# Side-chain preferences of an antibody against a phage tail assembly protein

A proline, midway along a loop joining a strand to a helix, is the landmark of this site on a phage tail assembly protein from Alphaproteobacteria. The binder is an antibody Fv, with its heavy chain (HC) and light chain (LC) each numbered sequentially. All structures and binding outcomes described here are computed, not measured.

Target sequence: MTDKTEDKTAPASAAPAGVKTVTLPSSGKVATIRKGKGKDMRLAARHVNPAQDPIGYAMALAAQLTEIDGNPVLPEELDEMEMDDVGAIMSALPGKSLPQEMLSRS

Starting antibody: VH: EVQLVQSGAEVKKPGSSVKVSCKASGYSLYTSQISWVRQAPGQGLEWMGVILPYYEYLNYAQKFQGRVTITADESTSTAYMELSSLRSEDTAVYYCARRGAGLSSSEIYWGQGTLVTVSS VL: NFMLTQPHSVSESPGKTVTISCTRSSGSIGLSLVQWYQQRPGSAPTTVIYENNKRASGVPDRFSGSIDSSSNSASLTISGLKTEDEADYYCQSKEAFNNAMVFGGGTKLTVL

A model of the two together, with the target as the first chain:
Amino acid sequence: MTDKTEDKTAPASAAPAGVKTVTLPSSGKVATIRKGKGKDMRLAARHVNPAQDPIGYAMALAAQLTEIDGNPVLPEELDEMEMDDVGAIMSALPGKSLPQEMLSRS
Amino acid sequence: EVQLVQSGAEVKKPGSSVKVSCKASGYSLYTSQISWVRQAPGQGLEWMGVILPYYEYLNYAQKFQGRVTITADESTSTAYMELSSLRSEDTAVYYCARRGAGLSSSEIYWGQGTLVTVSS
Amino acid sequence: NFMLTQPHSVSESPGKTVTISCTRSSGSIGLSLVQWYQQRPGSAPTTVIYENNKRASGVPDRFSGSIDSSSNSASLTISGLKTEDEADYYCQSKEAFNNAMVFGGGTKLTVL
């Protein structure tokens, strides 16, 4: 990975490129969700096996990509959030970052 | 209560390296955010870098890129910061600071500081 | 990237109230939570306020924090000043996702 150089010149009042900001409907907290890279998928898969628990994997990936009020969040903390707030985060995730087969398994 | 205990003061020569340890108790290092911050005599606080072991995430301030290495050893609950190619302007007190990686552990606790003196 | 600007020094008499400002240069102050640290001479910083307005463990209720979106700033307010409050005070926020701490330049509080 060669791109660990920080970009300190981000535009005033704008979110960094590829970052979404969502005000959570129940808690009122501000979630910021970044676009993922392949390593985020691989790291989430190390915590939750997507073949065995595709919903748990989706939650681990959401936690990987999301900060709430500027703080990282753990997957088990998403488990304790209101469903409307989790839904808002999940709706903001990049829709093409997970194989559909892994998300759709029952 | 969360405690961070750092290694003792060091006197170093220019061109050498220093490795400062930060031992954590009262929380899991794995689910922590550990930041390293230094303070030169009479100066303000300067961020050096951060490690989040759960996310396998590591980031260094551009000023220190190439000279600083931050690591964590979960088995000993100890984080490390190593600064190489020391210069006299690296004389400072070096701090570790910890917050939880999760929402419920957001209060930041500081280590006691480690004075590193670089002199010829 | 953004900067946090604090007054270099403030002073006030025991028993009075002081407010220390922390102004963010770009982007909304509300994008990330603000912490306040107290540092006495020769000592490590200690957290007094975290998440904009929450008192850290053991901090007296005469310390309070607030955010003002209209001035794009955070404030630390200390009422009932005591001589033991004499210290340097730093505000701090972070950049999203890179987790870089951004510190204000620090404010020296003198209790006269």

Initially, the HC meets that proline, target P72, its loop and nearby helices, while the LC covers the strands around target E67. Each mutant is compared with its parent, the best design so far.

## HC Y55→M + HC L58→Y

This pair of CDR-H2 changes is predicted to be neutral. Methionine lacks the tyrosine's hydrogen bond to the target V73 backbone, and HC position 58 makes no steady contact either way. The antibody shifts, gaining a backbone hydrogen bond between HC E56 and target K39 that may compensate. The parent stays.

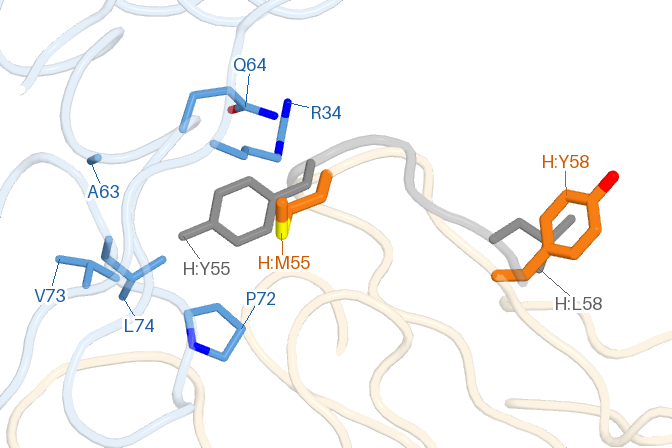
HC Y55→M + HC L58→Y near target Q64 and V73, with old side chains gray, new ones orange and target residues blue. The close-ups each come from a single predicted structure, whose polar contacts are dashed; the text counts only contacts that most of the models share.

## LC A96→L

Predicted affinity increases greatly with LC A96→L, which becomes the parent. In CDR-L3, alanine only grazes target E67, whereas leucine rests against target P16 and T32, probably burying nonpolar surface beyond alanine's reach. The pose also shifts, adding a hydrogen bond between the backbones of LC L31 and target G70.

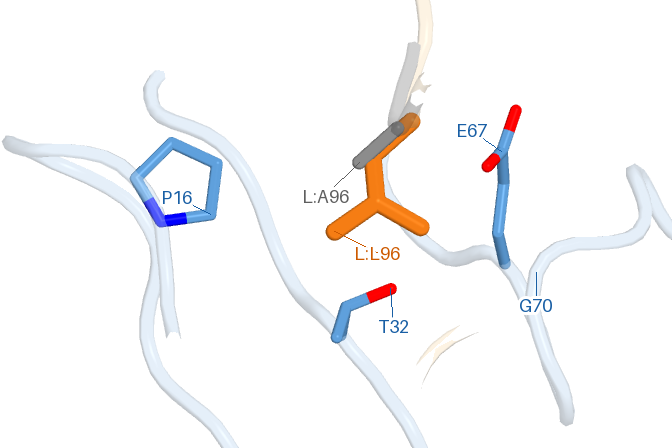
LC A96→L beside target P16, T32 and E67.

## LC L31→Y + LC L33→W + LC N99→D

This mutant is predicted to bind worse and is dropped. The CDR-L1 aromatics lose the leucines' backbone hydrogen bonds to target G70 and D69, although tryptophan lies against D69 and N71. In CDR-L3, aspartate brings negative charge near target E67. Both bulk and repulsion may contribute.

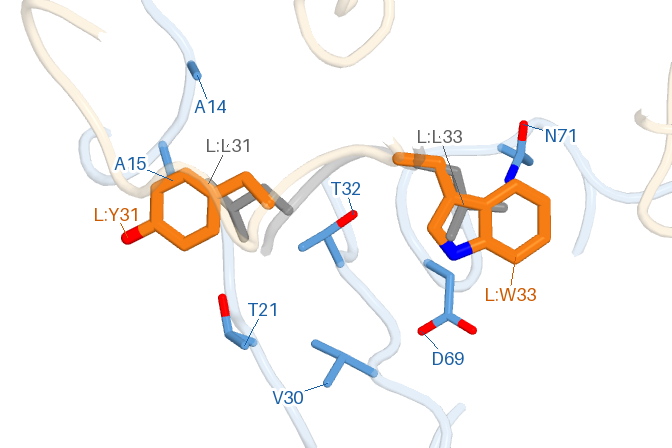
LC L31→Y + LC L33→W with target A14, D69 and N71.

## HC Y30→R + HC L52→T

Together these changes leave predicted affinity about the same, and the parent stands. In CDR-H1, arginine skims target H47 as tyrosine does. In CDR-H2, threonine gives up leucine's contact with target P72, which appears dispensable here.

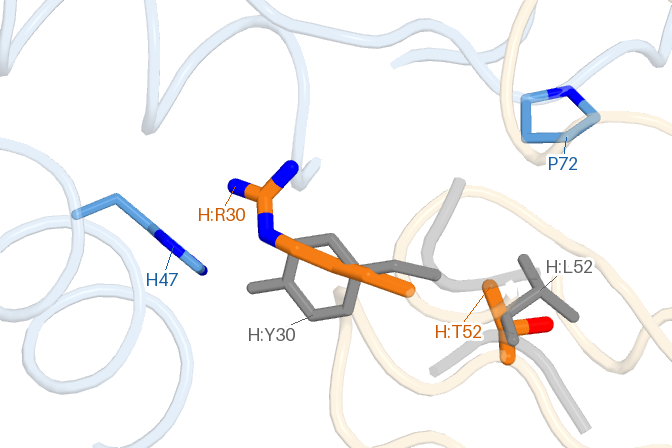
HC Y30→R + HC L52→T near target H47 and P72.

## LC F97→G

LC F97→G is predicted to destabilize the complex severely and is rejected. The CDR-L3 phenyl ring spans target strand residues V19, T32, I33, R34, T66 and E67. Glycine keeps only the backbone hydrogen bond to E67, suggesting that the ring's packing is what matters. The antibody also moves, breaking the salt bridge between LC K94 and target E67.

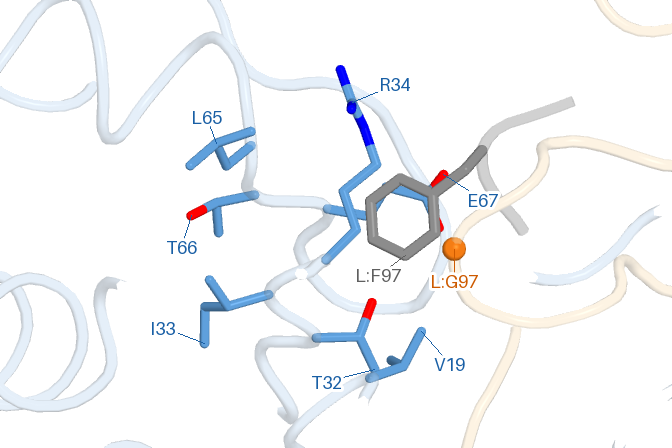
LC F97→G against target V19, T32, R34 and E67.

## HC T31→Y + HC L52→I + HC G102→A

This combination, spanning all three HC loops, is computed to be unfavorable and is set aside. Tyrosine still meets target L74, isoleucine still meets P72, and alanine remains at the fringe of E77. These contacts do not explain the decline.

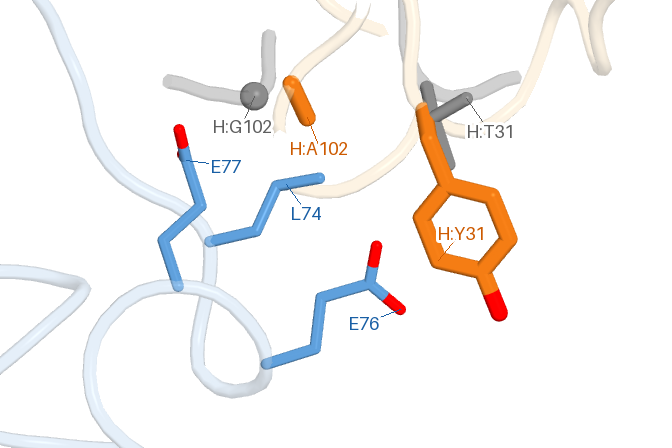
HC T31→Y + HC G102→A with target L74 and E77.

## HC E56→D + HC G102→S + LC L33→S

The mutant carrying these changes is predicted to bind better and becomes the parent. LC S33 sheds leucine's packing against target D69 but keeps the backbone hydrogen bond, and a small polar residue may suit this acidic loop. The shorter HC D56 loses the salt bridge to target R46, while HC S102 hardly reaches target E77. Elsewhere, LC E51 gains a salt bridge to target K29 as LC K94 loses its own to E67. No single change can take the credit.

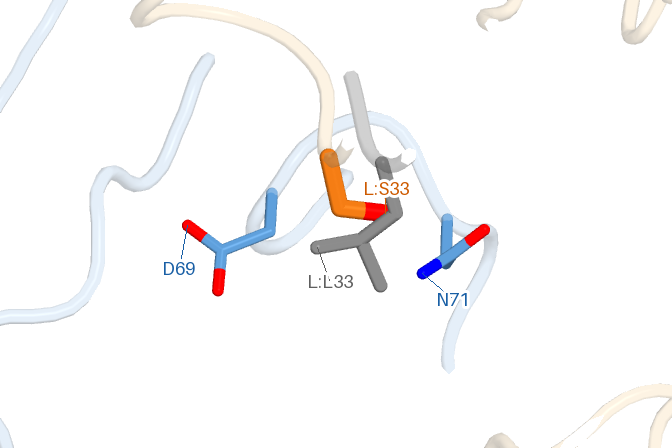
LC L33→S beside target D69 and N71.

## HC Y54→W + LC S33→L + LC F97→Y

Predicted affinity decreases sharply with this trio, which is discarded. HC W54 retains target H47 and P75 but loses L74, and LC L33 trades the backbone hydrogen bond to target D69 for packing. LC Y97 hydrogen-bonds to target T32 but no longer contacts V19 or I33, so its hydroxyl may fit poorly on that nonpolar patch.

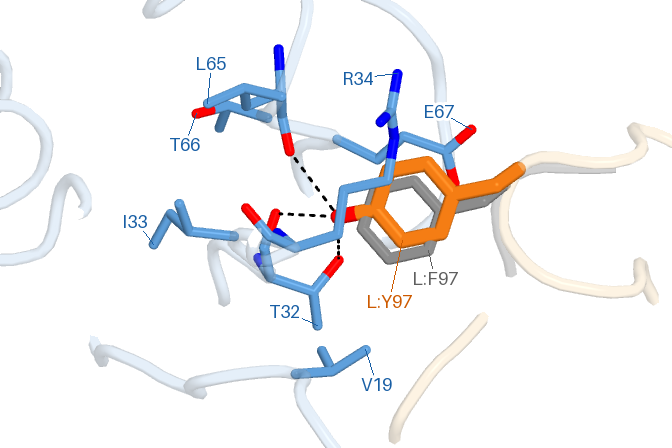
LC F97→Y among target V19, T32, I33 and E67.

## LC F97→G

Made in the current parent, LC F97→G is again predicted to be deleterious, though less severely. The backbone hydrogen bond to target E67 survives, but packing across the target strands disappears, the likely cost of removing the ring. Phenylalanine stays.

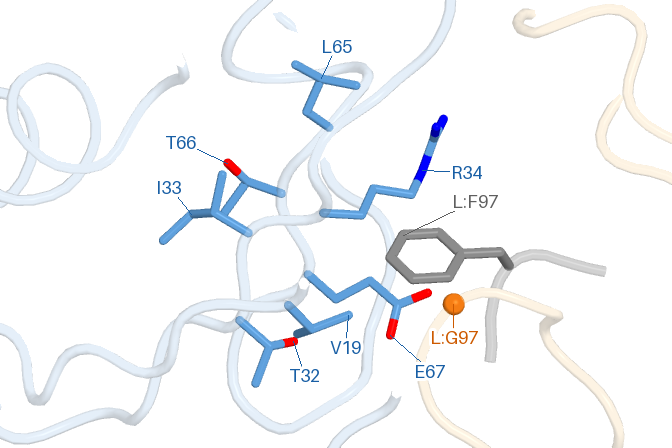
LC F97→G with target V19, I33, R34 and E67.

## LC S32→P + LC S33→E + LC N99→Y

These changes are predicted to destabilize the complex and are not kept. Proline gains contact with target G70, and tyrosine hydrogen-bonds to target E67. Glutamate bonds to target N71, but CDR-L1 loses its backbone pairing with target D69 and G70, which may outweigh the gains.

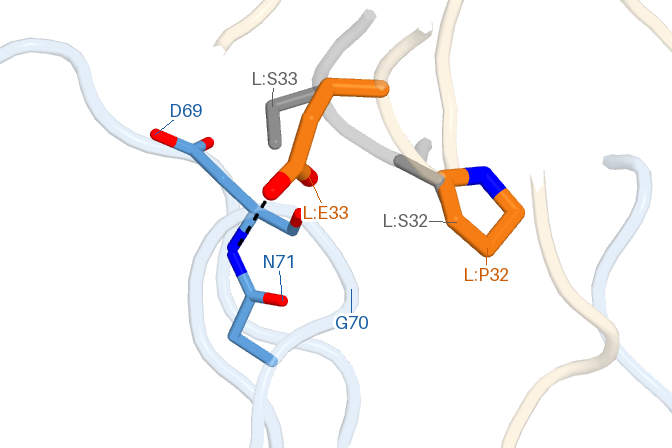
LC S32→P + LC S33→E along target D69, G70 and N71.

## HC T31→L + LC E51→L + LC F97→R

This mutant is predicted to bind far worse, leaving the parent in place. It cannot be positioned reliably on the target, so its contacts are unknown. In the parent, HC T31 touches target L74, LC E51 in CDR-L2 pairs with target K29, and LC F97 covers the strands. Removing the salt bridge and replacing the ring with a charged group are plausible causes.

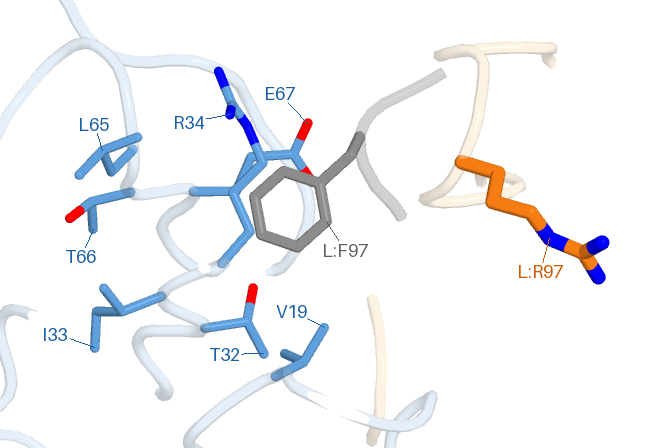
LC F97→R, laid onto the parent's pose, near target V19, T32 and R34.

## HC R99→K + HC L103→I + LC L31→N

The three changes are computed to be strongly unfavorable, and none is retained. In CDR-H3, lysine hydrogen-bonds to target N71 in place of arginine's bond to the P72 backbone. Isoleucine keeps the backbone hydrogen bond to target E77 but leans on I68 instead of E77 and M81. LC N31 loses both target A15 and the backbone bond to G70. Any of these could be responsible.

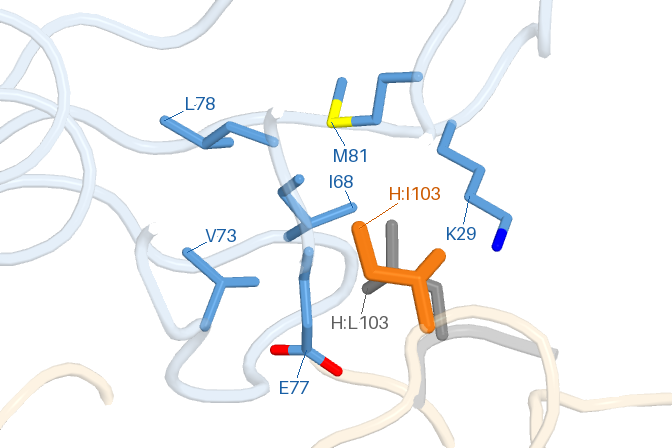
HC L103→I among target I68, E77 and M81.

## HC D56→E

Restoring glutamate is predicted to be neutral, so aspartate stays. The longer side chain reaches target L43 and regains the salt bridge to R46 on the same helix, apparently to little effect. The earlier gain therefore probably comes from HC G102→S, LC L33→S or both.

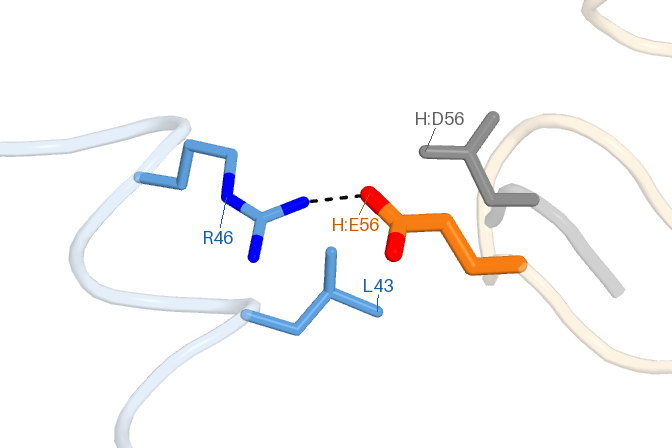
HC D56→E beside target L43 and R46.

## HC S102→T + LC S28→M + LC L31→G

Predicted affinity decreases with this set, and the parent is kept. Threonine remains marginal at target E77, and methionine only brushes target P11 and A14. Glycine loses leucine's contact with target A15 and its backbone bond to G70, perhaps because CDR-L1 becomes more flexible.

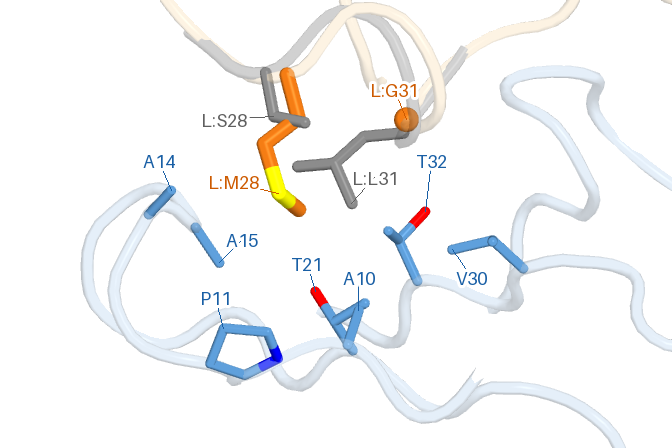
LC S28→M + LC L31→G near target P11, A14 and A15.

## HC Q33→L + HC S102→P

This pair is predicted to be beneficial and is carried forward. In CDR-H1, leucine offers target P72 a nonpolar partner in place of glutamine. Proline settles against target E77, which serine scarcely reaches, and may stiffen CDR-H3. HC L103 gains contact with target P72 and L74, while HC R99 releases N71 and P72. The two changes' contributions cannot be separated.

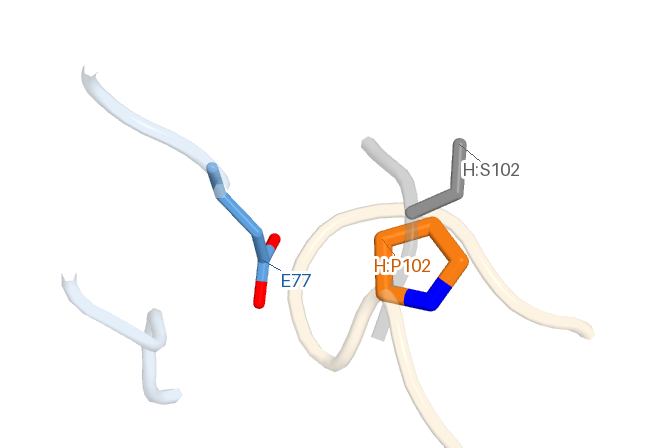
HC S102→P beside target E77.

## LC L96→H

With LC L96→H, the antibody is predicted to bind about as well, and leucine is retained. Histidine preserves the contact with target T32 and adds a hydrogen bond to E67. Reaching T32, which alanine fails to do, seems more important than polarity.

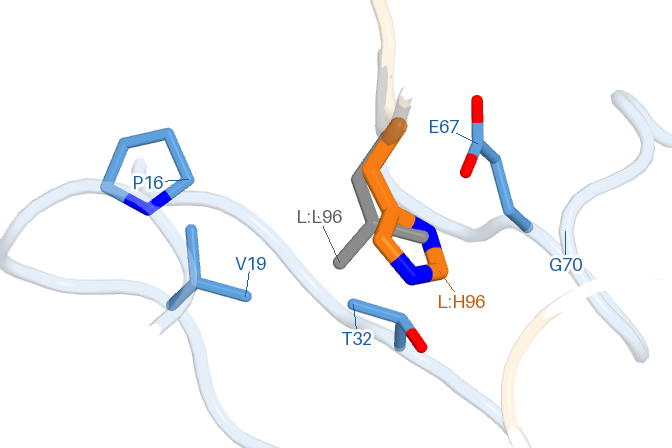
LC L96→H with target T32 and E67.

## The resulting antibody and its site

The best design combines HC Q33→L + HC E56→D + HC G102→P + LC L33→S + LC A96→L and is predicted to bind far better than the start, with a confidently modelled interface.

Final antibody: VH: EVQLVQSGAEVKKPGSSVKVSCKASGYSLYTSLISWVRQAPGQGLEWMGVILPYYDYLNYAQKFQGRVTITADESTSTAYMELSSLRSEDTAVYYCARRGAPLSSSEIYWGQGTLVTVSS VL: NFMLTQPHSVSESPGKTVTISCTRSSGSIGLSSVQWYQQRPGSAPTTVIYENNKRASGVPDRFSGSIDSSSNSASLTISGLKTEDEADYYCQSKELFNNAMVFGGGTKLTVL

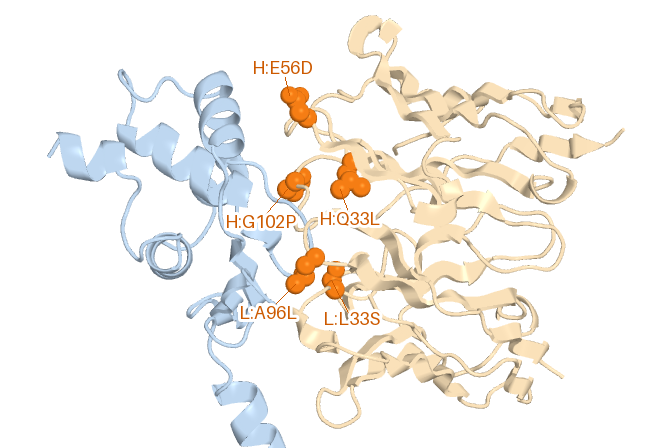
The final complex, with the target pale blue, the antibody pale orange and side chains that differ from the start as orange spheres.

The predictions most clearly favor covering the target strands with CDR-L3: phenylalanine at LC 97, and a residue large enough to reach target T32, such as leucine or histidine, at LC 96. Evidence from combined changes supports leucine at LC 31 and serine at LC 33, whose backbones pair with target G70 and D69. It also supports HC L33, P102 and L103 as nonpolar partners for the target stretch from P72 to E77. HC 56 accepts either acidic residue opposite target R46.

The predictions disfavor removing the LC 97 ring and, less certainly, making that position polar, putting bulky aromatics at LC 31 and 33, or placing negative charge beside target E67. Overall, they favor close packing and intact backbone pairing over additional side-chain hydrogen bonds or salt bridges.